Interviewer: The target is a UspA domain-containing protein from a Clostridiales bacterium: MNKILIPIDQSEHSMKSFEYADQLYEKYQSEITVLNVQKKVYDGDKPADEILKRAEEYFNRREIPVVLRAEKTNDIAEKILEISEKDGFDLIIMTSHGMNAGKRLRLGSVTNKVVYHVKTPILVVK

The starting nanobody, numbered sequentially along its chain, is: QVQLQESGGGLVQPGGSLTLSCAASGYDFRYRGMGWFRQAPGKENEGVAAIGSLTGAETYADSVKGRFTISRDNAKDTVYLRMNSLKPEDTAIYYCASLNGNKPRVKGVQYWGQGTQVTVSS

In silico complex, binder last:
């Protein structure tokens, strides 16, 4: 388990993904990349910097190296799939819900599309 | 290509001050931590200071805490090390580095600068 990709959005559910990556780092010393991908056309989301700052805070407090990455695209799920394959990630960790915690008990649309198409092992965190 | 170019080194008397600069190019400076390392003659590289990418969290080696200040300017893709109250044991080649994190650890270095000499003597 060498390279872990953690796609995140502005939801608070991302913290659970970090906890699992933390445990894997303790065992495998994995390289951790936290990725925020947003659509180019509309911009109702928080700036990538605000979103990624939470990841930096989490991993820095625990003295775990982290790579931060931001992308803008027309298809978020496809960009995640492209990055996972092109950059040779061994595991993707994503949450089952996107933005509205507690509203729904099913996979968010991005997570669902990634799960359907992904060739990289994926851990979906509830 | 990635380049880290240090400047501001030189000769200074004990108790004096210097400010080192490091201009970065060829990568996404905003999303990388930055650090300063030094290597004194006959010694291994040691981390001096680091600053986080988005948090701006600063970390210092105990030997320089209170005397050195790291800062960054993301508009200029530049990181600085202001060194006050310099001592002869601060004599070393100082290296700027990009980091996968905000700790000044050699293991976390992604790219190294060329180095600039700092000499503290009478």

Designer: Every structure and effect here is computed by a prediction model, and no binding is measured.

Interviewer: How does Thr55→Lys, in the binder's CDR2, change predicted affinity for the target?

Designer: Probably lowers it sharply. Thr55 packs against the target's helix at Glu56 and Glu57, and its backbone hydrogen-bonds to Glu56. Lysine seems a natural partner for those acids, yet the model cannot place the variant reliably. The long side chain may not fit. The starting design remains our reference.

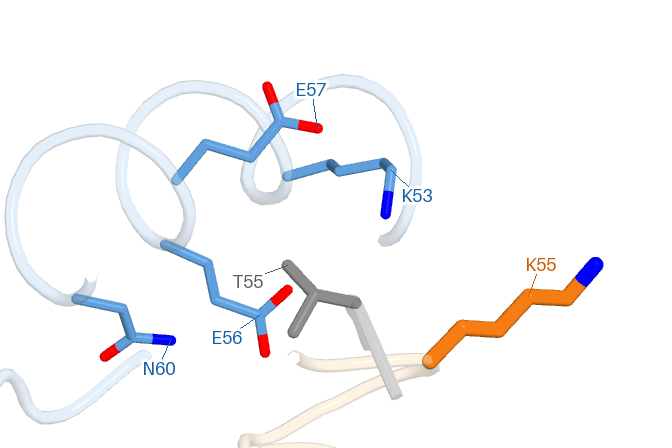
Thr55→Lys beside target Lys53, Glu56, Glu57 and Asn60, with the old side chain gray, the new one orange and target residues blue. Each close-up shows one of several predicted models, with close polar atoms joined by dashes; some don't hold up in repeat predictions, and the text doesn't count them.

Interviewer: Is the CDR3 variant Asn102→Trp predicted to bind more weakly than the reference, or more strongly?

Designer: Probably neither. Tryptophan rests on the target's Asn60, as asparagine does, and adds a hydrogen bond to it. The binder's Lys103 gains a salt bridge to target Glu63 while its Arg105 loses one. The large ring brings no evident benefit, so the reference stands.

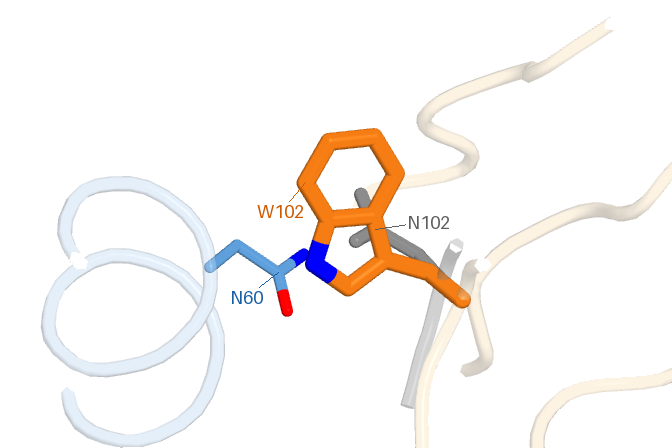
Asn102→Trp beside target Asn60.

Interviewer: With Gly52→Ala in CDR2, does the binder still hold on as well?

Designer: Yes, just as well, by prediction. Gly52 only grazes the target's Glu56, and alanine only grazes Glu56 and Asn60. A methyl group seems to fit without contributing much, and it is not kept.

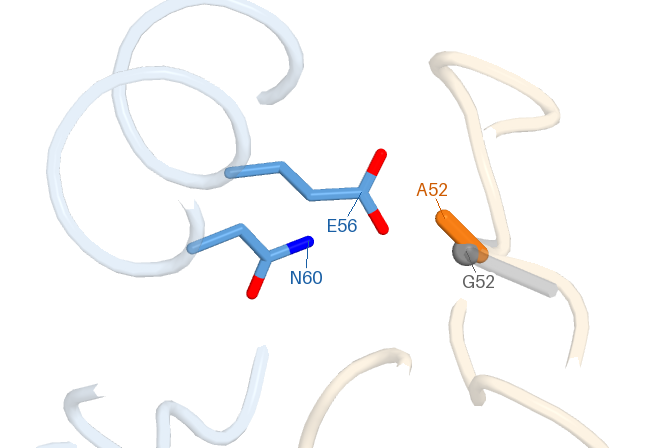
Gly52→Ala near target Glu56 and Asn60.

Interviewer: Judge the Asn102→Ala variant: does binding drop?

Designer: No, predicted binding holds steady. The packing on target Asn60 gives way to a hydrogen bond from the binder's backbone, suggesting that the asparagine side chain is dispensable. The reference is unchanged.

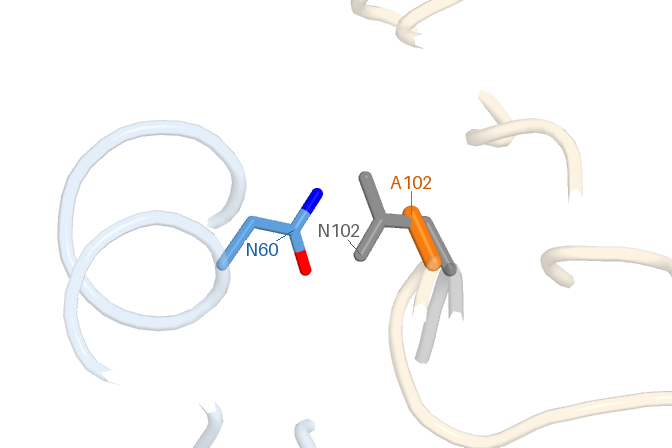
Asn102→Ala beside target Asn60.

Interviewer: Tell me whether Leu54→Phe/Asn102→Leu leaves binding better or worse.

Designer: Much worse in the prediction, with no dependable bound arrangement. In the reference, CDR2's Leu54 nestles among the target's Asp49, Leu52 and Lys53 on the helix and Leu68 on a strand. A rigid aromatic ring may crowd that spot. Since position 102 tolerates both tryptophan and alanine, I suspect Phe54, though neither substitution is tested alone.

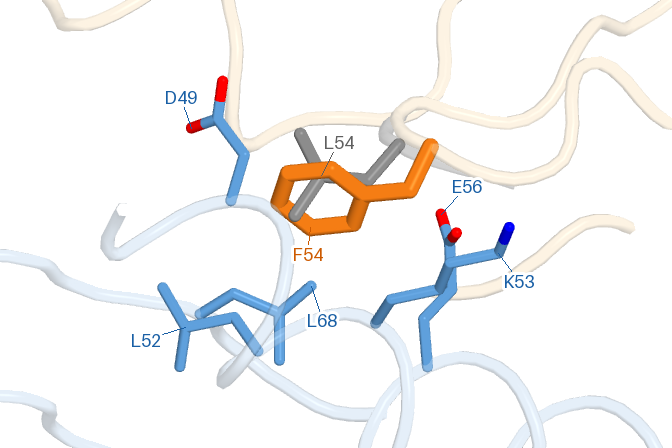
Leu54→Phe among target Asp49, Leu52, Lys53, Glu56 and Leu68.

Interviewer: Does Asn102→Gln leave affinity intact?

Designer: Yes, predicted affinity is intact. The longer amide still packs on target Asn60 and now hydrogen-bonds to it, while the binder's Arg30, Thr55 and Lys103 each lose some packing. With no net gain, Asn102 stays.

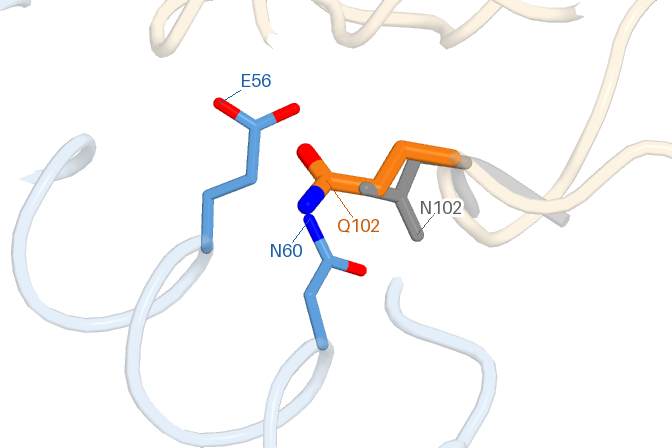
Asn102→Gln near target Glu56 and Asn60.

Interviewer: How does Asn100→Leu/Asn102→Ala, both in CDR3, change computed affinity?

Designer: Probably raises it greatly. Asn100 packs only on the target's Pro65. Leucine covers Pro65, Val66 and Val67, where a loop runs into a strand, and forms a backbone-to-backbone hydrogen bond with Val66. Ala102 bonds to Asn60 through its backbone, and the binder's Lys103 trades packing on Glu63 for a salt bridge.

Because Asn102→Ala alone is neutral, leucine is the likely cause: a nonpolar side chain suits proline and valine better than an amide does. Both substitutions enter the new reference.

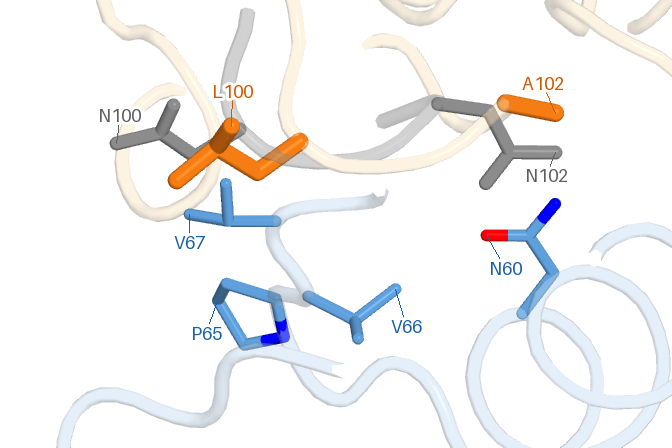
Asn100→Leu/Asn102→Ala beside target Asn60, Pro65, Val66 and Val67.

Interviewer: Would the Gly52→Asn variant be expected to bind more weakly than this reference, or more strongly?

Designer: Far more weakly, most likely, and its position on the target becomes uncertain. Glycine's faint contact with target Glu56 does not explain that. Given that alanine is tolerated, there may be room for a methyl group but little more. Gly52 stays.

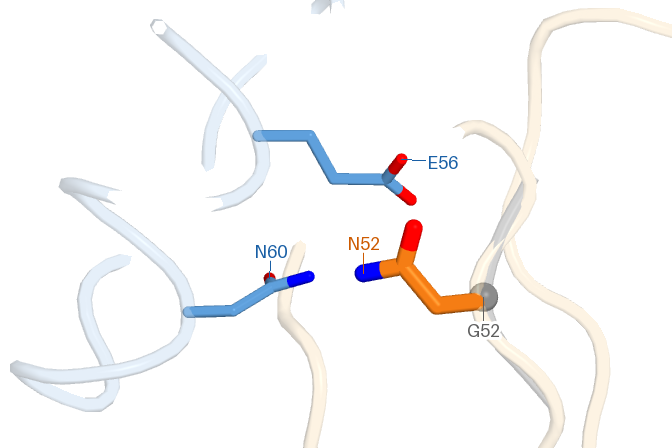
Gly52→Asn, laid onto the reference's pose, near target Glu56 and Asn60.

Interviewer: Does the Leu54→Gln/Leu100→Phe variant still hold onto the target as well?

Designer: No, it is expected to hold on far less well, and no trustworthy complex emerges. Glutamine would put a polar group beside the target's Leu52 and Leu68, while phenylalanine may be too bulky against Pro65 and Val67. Either could be responsible, and both leucines remain.

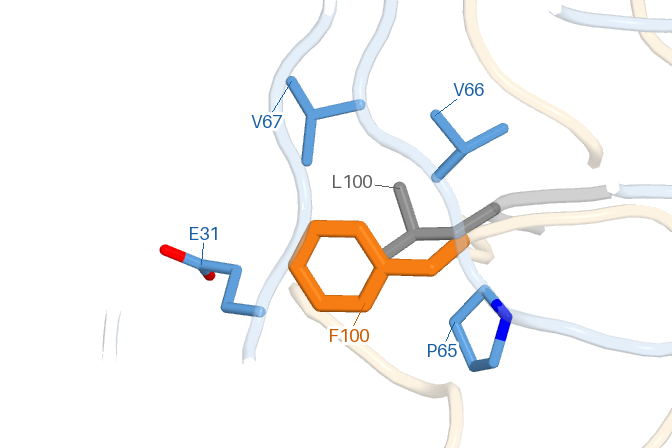
Leu100→Phe near target Glu31, Pro65, Val66 and Val67.

Interviewer: Judge Gly101→Met in CDR3: does binding drop?

Designer: No, predicted binding climbs. Glycine just brushes target Asn60, whereas methionine lies along the loop at Glu63, Ile64 and Pro65. The binder's Lys103 also regains its packing on Glu63. A flexible, nonpolar side chain plausibly extends the patch that Leu100 covers. This variant becomes the reference.

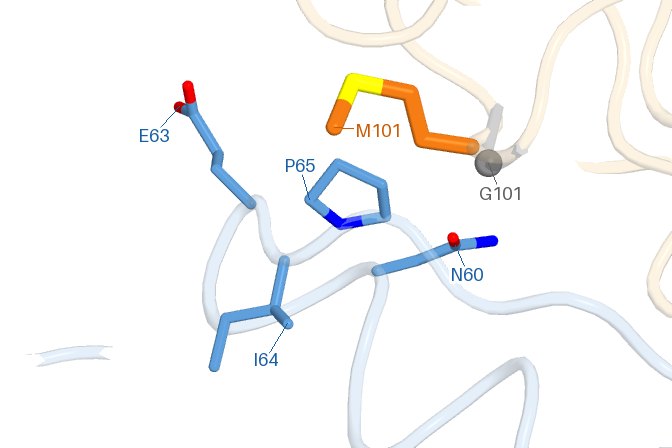
Gly101→Met beside target Asn60, Glu63, Ile64 and Pro65.

Interviewer: Tell me whether Arg105→Asn, further along CDR3, leaves binding better or worse.

Designer: Neither; modelled binding looks about equal. Arginine's salt bridge to target Glu63 disappears, and asparagine finds no lasting contact. The binder's Lys103 still pairs with Glu63, which may make Arg105 redundant. The reference stands.

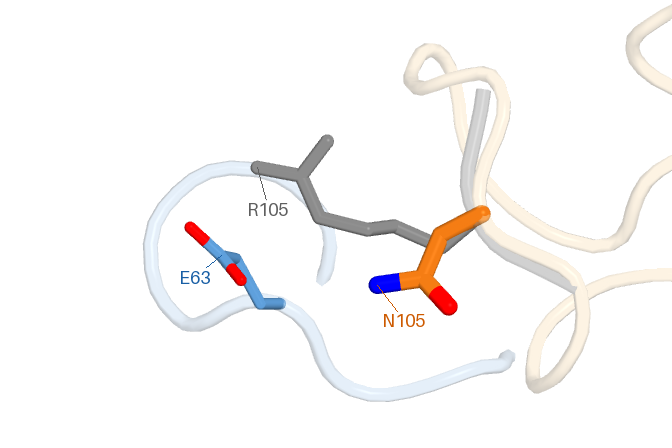
Arg105→Asn near target Glu63.

Interviewer: Does Leu54→Ser/Arg105→Gly leave affinity intact?

Designer: No, predicted affinity drops steeply. Serine keeps the backbone hydrogen bond to target Glu56 and packs on Asp49 and Lys53, but no longer reaches Leu52 or Leu68. The binder's Thr55 also loses the packing on Lys53 that it has in this reference.

Gly105 gives up the Glu63 salt bridge, but so does Asn105, at no apparent cost. That points to the lost hydrophobic contact at 54, although glycine could also loosen CDR3. Neither substitution is kept.

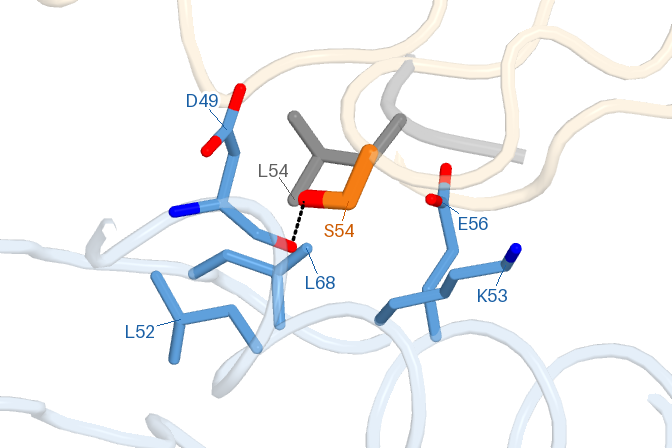
Leu54→Ser among target Asp49, Leu52, Lys53, Glu56 and Leu68.

Interviewer: How does Leu100→Arg change modelled affinity?

Designer: Probably lowers it. Arginine preserves the packing on target Pro65, Val66 and Val67 and the backbone bond to Val66, and even adds a salt bridge to Glu31. However, the binder's Met101 slips off Ile64. My inference is that the salt bridge cannot repay that loss and the cost of putting a charge on a nonpolar patch. Leu100 stays.

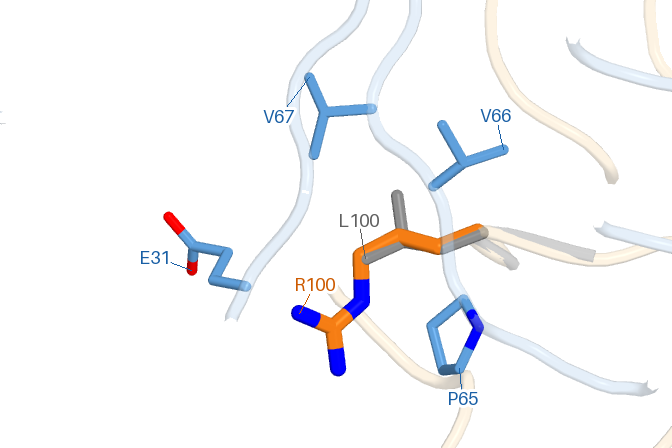
Leu100→Arg beside target Glu31, Pro65, Val66 and Val67.

Interviewer: Is the Ser53→Asp/Leu100→Ile variant predicted to bind more weakly or more strongly?

Designer: Much more weakly, most likely. CDR2's Ser53 hydrogen-bonds to target Glu56 through both side chain and backbone. Aspartate makes no stable contact, perhaps because the two acids repel. Isoleucine, branched nearer the backbone than leucine, keeps the hydrogen bond to Val66 but stops packing on it, and the binder's Met101 loses Ile64.

The binder's Leu54 and Ala102 gain packing on Glu56 and Asn60 respectively, apparently too little to compensate. The substitutions' effects cannot be separated, and the reference stands.

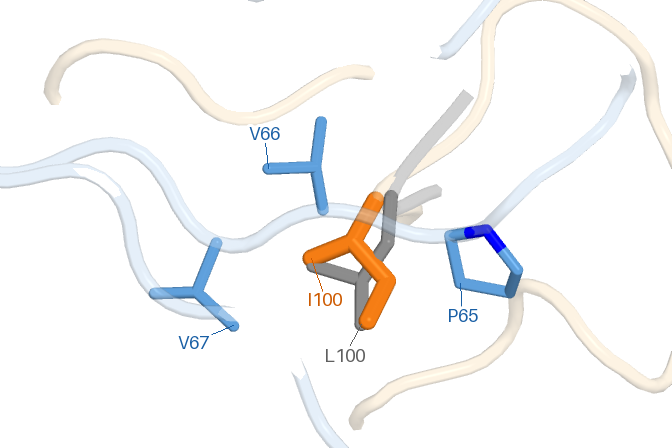
Leu100→Ile beside target Pro65, Val66 and Val67.

Interviewer: With Ser53→Lys/Thr55→Val, does the binder still hold on as well?

Designer: No, its predicted grip is far weaker. Despite the opposite charges, lysine hardly meets target Glu56, and serine's hydrogen bonds are gone. Valine keeps threonine's backbone bond and packing with Glu56 but loses the target's Lys53.

Elsewhere on the binder, Leu54 gains packing on Glu56, Arg30 loses its salt bridge to Asp49, and Met101 leaves Ile64. Close hydrogen bonding may matter more than charge here, though either substitution could do the damage. Neither is kept.

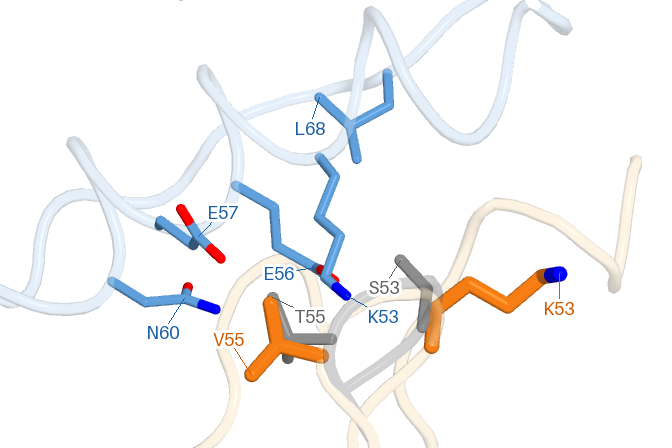
Ser53→Lys/Thr55→Val near target Lys53, Glu56, Glu57, Asn60 and Leu68.

Interviewer: Which design comes out best overall?

Designer: The one carrying Asn100→Leu/Gly101→Met/Asn102→Ala, which is confidently placed and predicted to bind far better than the start: QVQLQESGGGLVQPGGSLTLSCAASGYDFRYRGMGWFRQAPGKENEGVAAIGSLTGAETYADSVKGRFTISRDNAKDTVYLRMNSLKPEDTAIYYCASLLMAKPRVKGVQYWGQGTQVTVSS

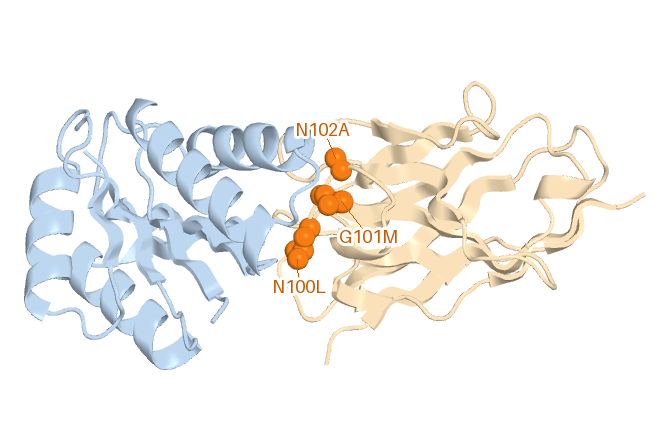
The whole final complex, with the target pale blue, the binder pale orange and side chains that differ from the start as orange spheres.

Interviewer: What does this target want from a binder?

Designer: The predictions favor nonpolar CDR3 side chains along the target's stretch from Glu63 to Val67: leucine at binder position 100, with its backbone bonded to Val66, and methionine at 101. An amide or a positive charge at 100 fares worse. Positions 102 and 105 are more forgiving, and extra polar contacts there bring no clear reward.

In CDR2, they favor a tiny residue at 52, Ser53 and Thr55 hydrogen-bonding to target Glu56, and Leu54 reaching the target's Leu52 and Leu68. CDR1 is never varied, but in the model its Arg30 pairs with Asp49, Tyr31 hydrogen-bonds to Asp49 and covers Leu52, Leu68 and Ala70, and Arg32 bonds to Leu68's backbone.

Avoid asparagine at 52 and lysine at 55, and be wary of charges at 53 or replacements for Leu54, although those appear only in paired substitutions. Throughout, the predictions favor a close fit over an added charge.